Side-chain changes in a nanobody directed at a peptidyl-prolyl isomerase

The target is a peptidyl-prolyl cis-trans isomerase from Actinomycetospora: MAVTVENTDDLTRAPGASVTPDTLPNDLDVTDLVVGGGNEAGPRDTVQVQYQGIRVSDGGEFDSSWTRGGQPVEFPLSGVIDGFKLGISGMREGGRRVLVVPPHQGYGARGVPPVIPANAHLVFVVDLVKVN

The starting binder is a nanobody of 123 residues: EVQLLESGGGEVQPGGSLRLSCAASGFTISRNIMSWYRQAPGKQREWVSTILPGGSTLYAESVKGRFTISRDNAKNTLYLQMSSLRAEDTAVYYCAKIEYEFYYKRVIRFVYWGQGTLVTVKP

The predicted pose of the binder on its target:
Amino acid sequence: MAVTVENTDDLTRAPGASVTPDTLPNDLDVTDLVVGGGNEAGPRDTVQVQYQGIRVSDGGEFDSSWTRGGQPVEFPLSGVIDGFKLGISGMREGGRRVLVVPPHQGYGARGVPPVIPANAHLVFVVDLVKVN
Amino acid sequence: EVQLLESGGGEVQPGGSLRLSCAASGFTISRNIMSWYRQAPGKQREWVSTILPGGSTLYAESVKGRFTISRDNAKNTLYLQMSSLRAEDTAVYYCAKIEYEFYYKRVIRFVYWGQGTLVTVKP
Repeated sequence: MAVTVENTDDLTRAPGASVTPDTLPNDLDVTDLVVGGGNEAGPRDTVQVQYQGIRVSDGGEFDSSWTRGGQPVEFPLSGVIDGFKLGISGMREGGRRVLVVPPHQGYGARGVPPVIPANAHLVFVVDLVKVN
Repeated sequence: EVQLLESGGGEVQPGGSLRLSCAASGFTISRNIMSWYRQAPGKQREWVSTILPGGSTLYAESVKGRFTISRDNAKNTLYLQMSSLRAEDTAVYYCAKIEYEFYYKRVIRFVYWGQGTLVTVKP
């Protein structure tokens, strides 16, 4: 599977992520587009991020902080899906990372009907704005 | 303030067609998950159709091939084109804006409902 990202190194703009059908990874796949210079996120930290989420099955966006007012979202990494927790851990503030999340580290066999189908691979592009 | 105002309901013969409209204010429909639900008398509200921000559409099995969800972004209006209507389609139809926070293990969902518009398919 190939992920194409627009605005790859411009963290003031939403990424335009798209997917090309290919082999799906069995485990979380992480790619740094920009490595940040600030504080590093750990798996029990609270973070502020911008993100875009798309479904691999049809390339459709299912969620985005950019479209909900463009403000960073704050959440504790202990409360999020494993793909986010593991994918954001080790990022530094000012970074942008692509996560390809397999179902077992996302929403599993049930999904979130009707928006996220069963056994969905998801792609997130995440900007780490701040580690609290 | 999120506001959703449905219109276009009415009585129709079996096999007929109607187009429902939902005028939205306080937010941009093209950037949100928008859905139609319906509730027949004495029954639970049931999902009918959803359009996602990227334009992908989803349908309940009972309406596939007969109903079409769409939107006009310039008018900030959601539509449901209903055709081949049947008696079991009789219900109050609701427009809904759905917010999901998908990053949590337990997805957080907020639903904003319109007032509904009645569709009656005559026997």

The site combines aromatic target residues, including Tyr51, Phe62, Phe75, Phe84 and Tyr107, with a nonpolar loop running from Val112 to Ile116. The nanobody meets it mainly through CDR3, the third of its recognition loops. Numbering is sequential along each chain and follows no antibody scheme. All structures and effects described here are computed, and none has been confirmed by experiment. Each variant is made from, and compared with, the best design so far, called the reference.

With F102V present, the binder's predicted hold on the target loosens. In the reference, Phe102 of CDR3 sits among target Phe62, Asp63, Val112, Val115 and Ile116. The variant cannot be placed reliably on the target, probably because valine is too short to span this pocket.

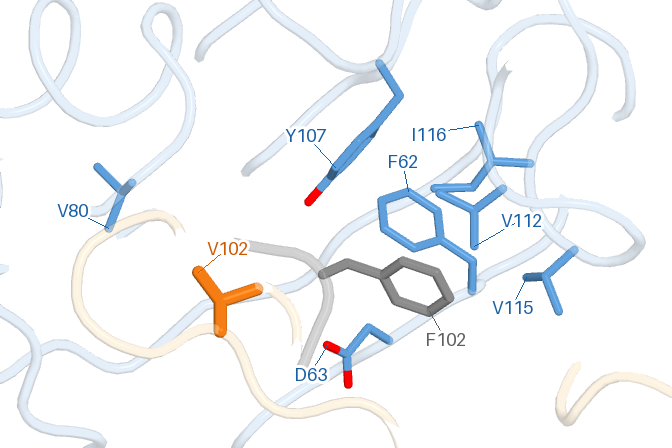
F102V is overlaid on the reference pose near target Phe62, Tyr107 and Ile116, with the old side chain gray, the new one orange and target residues blue. These views use one predicted model apiece and draw its polar contacts as dashes; the text goes by what most predictions agree on, which may be fewer bonds.

When L58P is introduced, predicted binding declines. Leu58 of CDR2 only grazes target Pro114 and Val115, yet no dependable complex emerges after the change. Proline restricts the backbone and lacks an amide hydrogen, so the cost may lie in the nanobody's own fold.

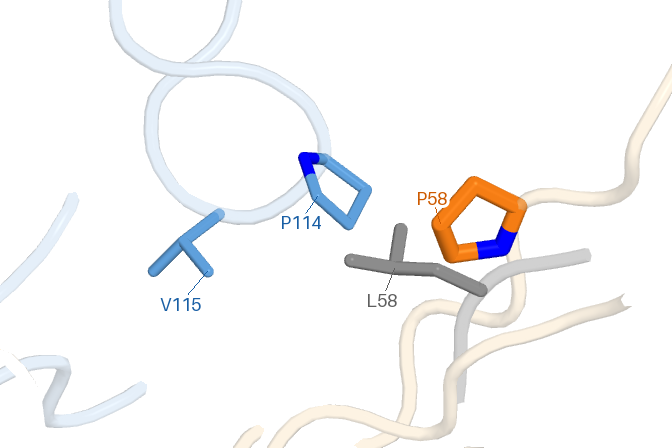
L58P is shown beside target Pro114 and Val115.

In terms of predicted binding, P53K+L58W+Y100H is a step backward. Binder Tyr100 rests against target Val112 and Val115 in the reference, whereas Pro53 and Leu58 make only glancing contact. A more polar histidine may suit those valines poorly, but the variant's placement is uncertain and the three effects cannot be separated.

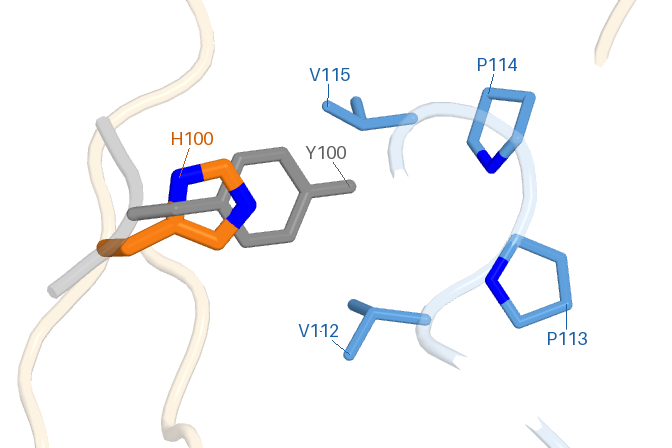
Y100H is overlaid on the reference pose beside target Val112 to Val115.

Provided Y100V+R109T is present, the modelled hold tightens greatly. Binder position 100 gives up its packing on target Val112 and Val115, and its backbone forms a hydrogen bond to target Arg68. The backbone of binder Tyr103 loses its bond to target Tyr107, suggesting that CDR3 settles differently. Neither side chain at position 109 makes lasting contact. This variant becomes the reference.

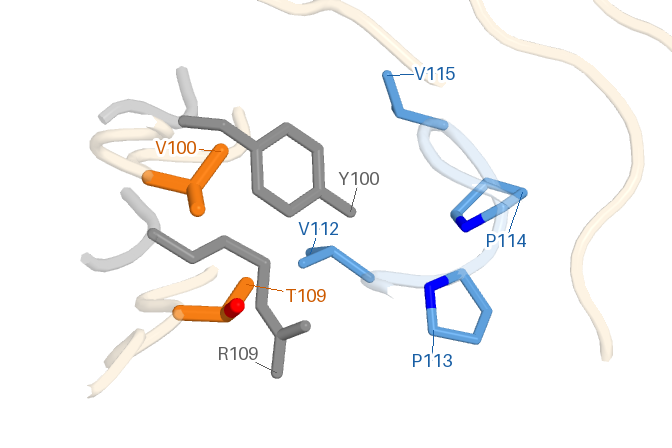
Y100V and R109T are shown with target Val112 to Val115.

When R31S+Y103F+K105R is introduced, predicted binding holds about steady. Binder position 31 largely loses its packing on target Arg68 and Gly69, while Phe103 stays in the aromatic pocket that tyrosine occupied. Binder Arg105 keeps the lysine's salt bridge to target Asp82 and adds hydrogen bonds to the target backbone at Ser78 and Val80, but approaches the like charge of target Lys85. Gains and losses may cancel, and the reference is retained.

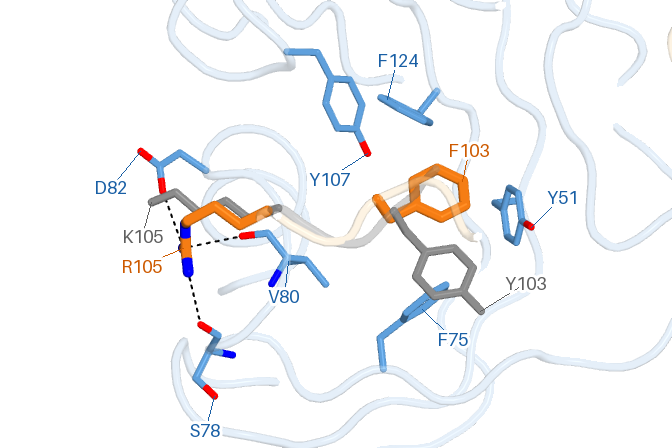
Y103F and K105R are shown with target Tyr51, Phe75, Ser78 and Asp82.

For predicted binding, N32Y is a large step backward. Asn32 of CDR1 has no persistent contact with the target, and the variant has no reliable pose, so contacts do not explain the loss. A bulky ring here may disturb the neighbouring binder loops.

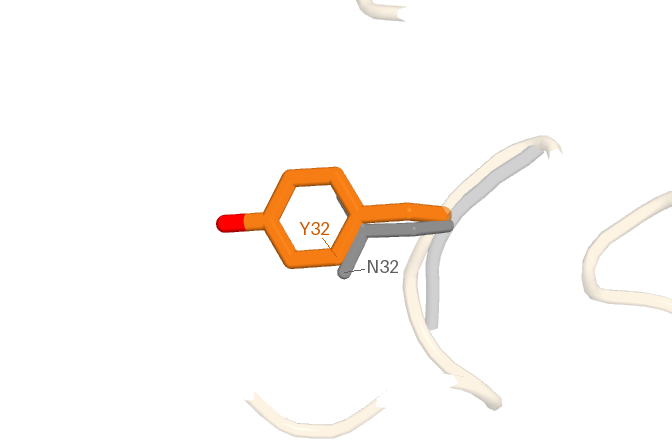
N32Y is overlaid on the reference pose, with no target residue near enough to draw.

With V100Y in place, the computed hold loosens sharply. The restored tyrosine packs against target Val115, but the backbone bond to target Arg68 disappears, as does the packing of binder Lys105 on target Val80. Since Thr109 is still present, the earlier gain evidently depends on valine at position 100.

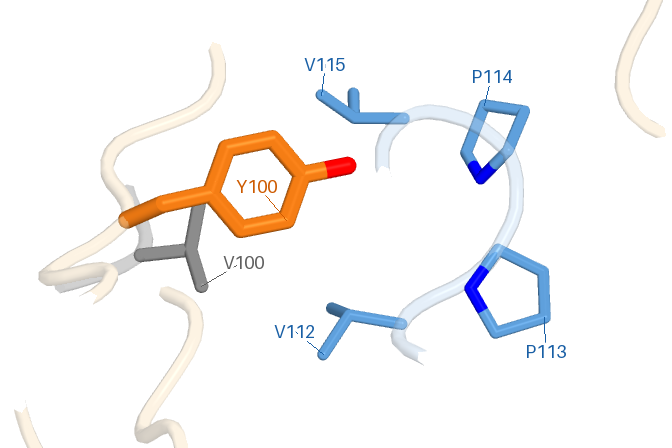
V100Y is shown beside target Val112, Pro113, Pro114 and Val115.

When P53N+F102M+Y103F enters the reference, predicted binding falls steeply, and no trustworthy complex remains. A flexible methionine may fill the pocket between target Phe62 and Ile116 less well than a flat ring does. Losing the rigid binder Pro53, which brushes target Thr67, could also contribute.

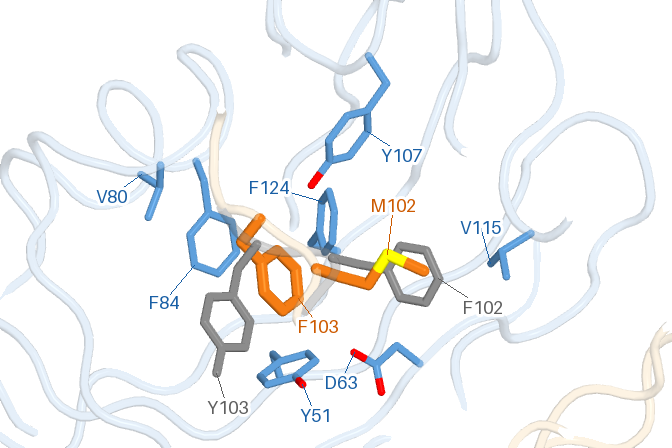
Y103F and F102M are shown with target Tyr51, Asp63, Phe84 and Val115.

In terms of modelled binding, L58F+V100T+Y103P is a setback. Binder position 58 shifts its packing from target Val115 to Arg55, and Thr100 lacks the bond to target Arg68. Pro103 still lies against target Phe75 and Phe84 and keeps the backbone bond to Ile81, but binder Lys105 loses its salt bridge. The lost polar contacts may matter, though no single change can be blamed.

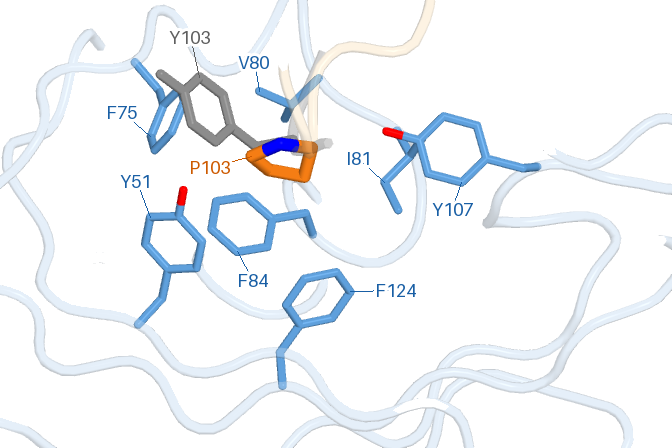
Y103P is shown among target Phe75, Val80, Ile81 and Phe84.

Once F102Y is present, the predicted grip becomes far weaker. The change adds only a hydroxyl group to the ring enclosed by target Phe62, Val112, Val115 and Ile116, yet the binder's position becomes uncertain. The pocket probably lacks either the room or a hydrogen-bond partner for that group.

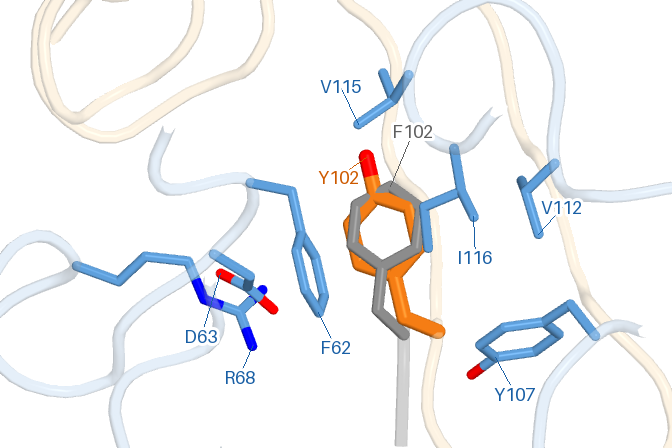
F102Y is shown among target Phe62, Asp63, Tyr107 and Ile116.

When K105N is introduced, expected binding declines severely. In the reference, binder Lys105 pairs its backbone with target Gly79, lies along Val80 and forms a salt bridge with Asp82. Asparagine has neither the long hydrocarbon stem nor the charge, which may be why no convincing pose is found.

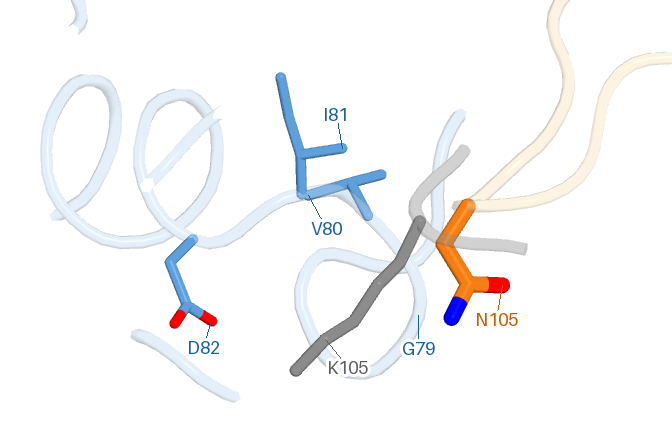
K105N is shown beside target Gly79 to Asp82.

In terms of predicted binding, Y103F alone is neither a gain nor a loss. The ring stays against target Tyr51, Phe75 and Phe84, exchanging Val73 for Phe124, and a backbone bond to target Tyr107 passes from binder residue 102 to 103. The hydroxyl appears dispensable here, and the reference stays as it is.

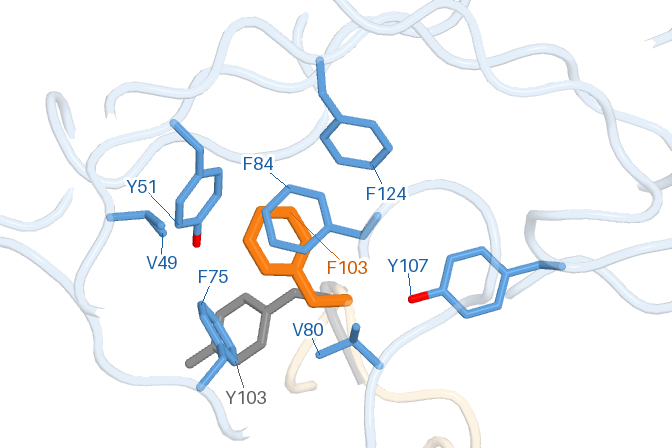
Y103F is shown among target Tyr51, Phe75, Phe84 and Phe124.

Provided I98V+Y103G+T109R is present, the predicted hold tightens. Gly103 gives up all the ring's packing, but keeps the backbone bond to target Ile81 and takes over from binder Phe102 in bonding to target Tyr107. Binder Tyr104 gains a hydrogen bond to the backbone of target Glu74, and binder Leu58 now meets target Arg55. Val98 makes no regular contact, and Arg109 only skims target Pro113. Glycine may let the loop seat its backbone more comfortably, although its effect is not isolated. All three changes pass into the reference.

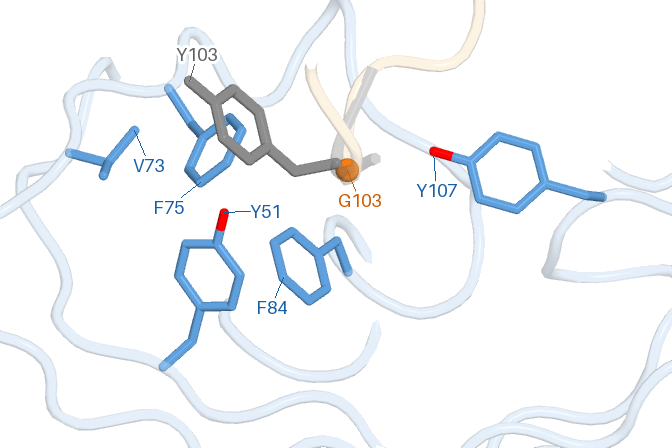
Y103G is shown with target Tyr51, Val73, Phe75, Phe84 and Tyr107.

When F102H is made in this reference, modelled binding drops sharply. Histidine keeps a flat ring but is smaller and more polar than phenylalanine, a likely mismatch for target Phe62 and the nonpolar loop. The variant has no well-defined position on the target.

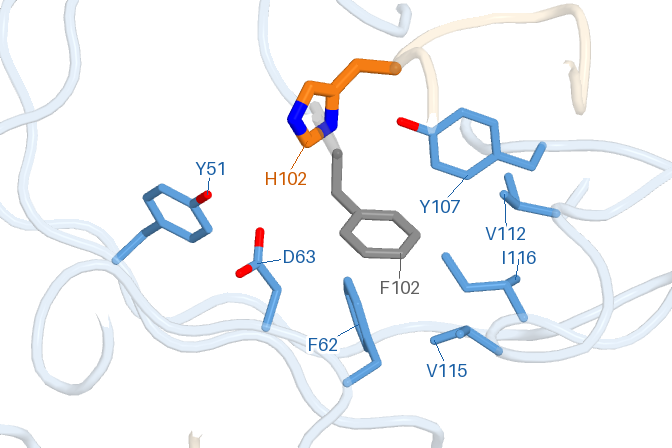
F102H is overlaid on the reference pose near target Phe62, Val115 and Ile116.

For computed binding, G54L+F102V is a large step backward and leaves the pose unresolved. Valine again removes the ring from its pocket, a change already unfavorable in the starting design. Leucine may add crowding where binder Gly54 passes close to target Glu61 and Thr67.

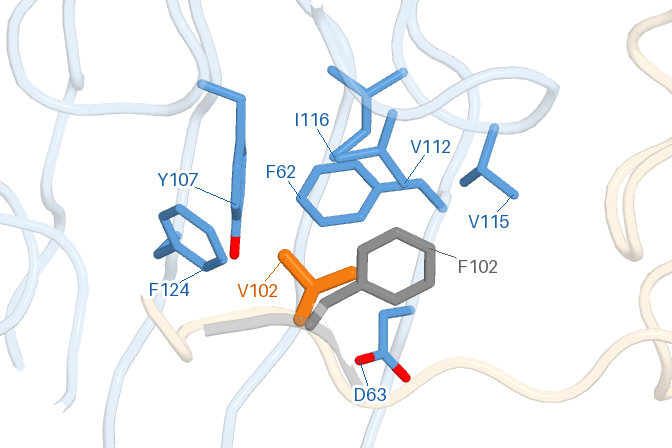
F102V is shown among target Phe62, Tyr107, Val115 and Ile116.

With V100Y made in the present reference, the predicted hold tightens. Where Val100 only brushes target Val112, tyrosine packs against both Val112 and Val115. Binder Arg31 also gains contact with target Thr67, and binder Tyr104 with target Pro76. The same change was very costly alongside Ile98, Tyr103 and Thr109, so its value depends on the rest of CDR3. One possibility is that glycine at 103 frees the loop to accommodate the ring. This variant becomes the reference.

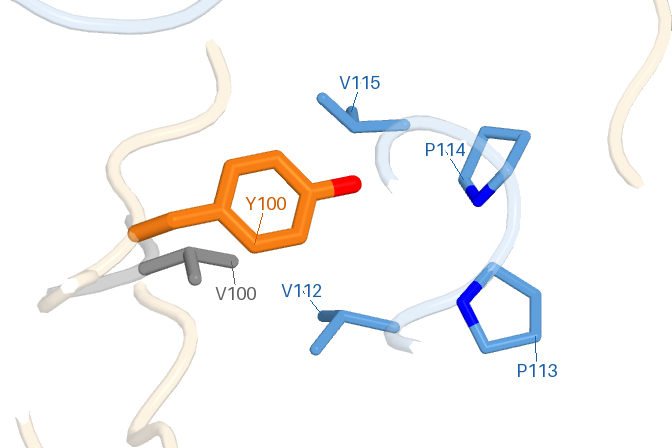
V100Y is shown against target Val112 to Val115.

When Y100F+V107L is introduced, predicted binding declines steeply. Phe100 keeps contact with target Val112 but loses Val115, and binder Arg31 no longer packs against target Thr67. Binder Leu107 touches the same target residues as the valine did, Tyr107 and Val112. These modest differences do not fully explain so large a loss or show which change causes it.

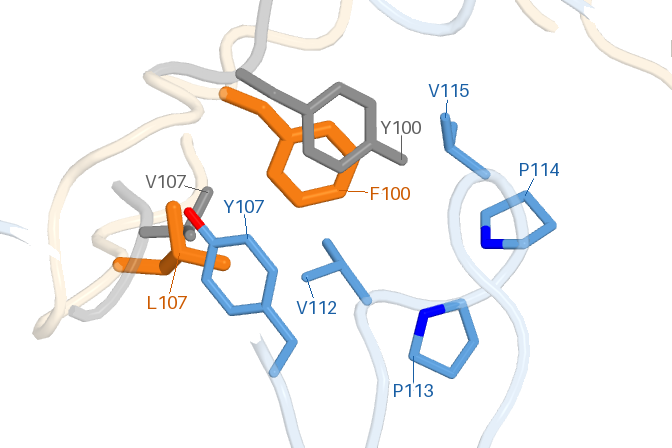
Y100F and V107L are shown with target Tyr107, Val112 and Val115.

In terms of predicted binding, S56K is a major step backward. Ser56 of CDR2 lies at the edge of contact with target Arg55, Asp58 and Gly60, and lysine likewise only grazes the first two. Binder Leu52 loses its packing on target Phe62, while binder Leu58 gains contact with target Pro114. A long, positive side chain near Arg55 may push CDR2 out of position.

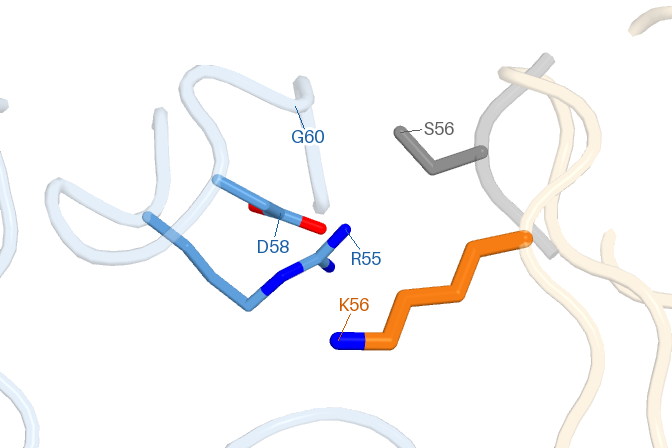
S56K is shown beside target Arg55, Asp58 and Gly60.

The best design overall differs from the start only by I98V+Y103G, since positions 100 and 109 return to their original residues, and it is predicted to bind far better. Its sequence is: EVQLLESGGGEVQPGGSLRLSCAASGFTISRNIMSWYRQAPGKQREWVSTILPGGSTLYAESVKGRFTISRDNAKNTLYLQMSSLRAEDTAVYYCAKVEYEFGYKRVIRFVYWGQGTLVTVKP

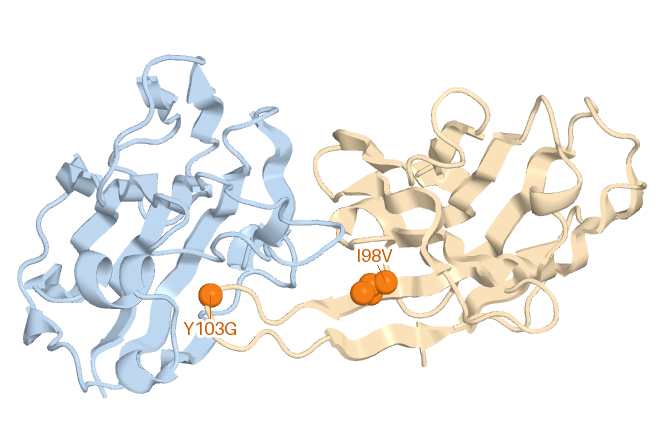
The final complex is shown with the target pale blue, the binder pale orange and the changed residues, Val98 and Gly103, as orange spheres.

The predictions favor an interface carried by binder positions 100 to 107. Position 102 calls for phenylalanine, as valine, tyrosine and histidine each fare worse in its mostly nonpolar pocket. Position 103 needs no ring: glycine, in company with Val98, serves well through backbone bonds to target Ile81 and Tyr107. In that setting tyrosine is preferred at 100, covering target Val112 and Val115, whereas valine does better in the earlier loop bearing Tyr103. Position 105 appears to want a long, positive side chain lying along target Val80, although the final model shows no salt bridge to Asp82.

Binder Tyr104 and Val107 complete the CDR3 contact, with Arg31, Ile33, Trp47 and Leu52 packing around it, though none of these is varied alone. The predictions argue against tyrosine at binder position 32, lysine at 56 and proline at 58, even though the residues they replace make little or no contact with the target. They also favor judging CDR3 as a unit, because the better side chain at one position can depend on its neighbours.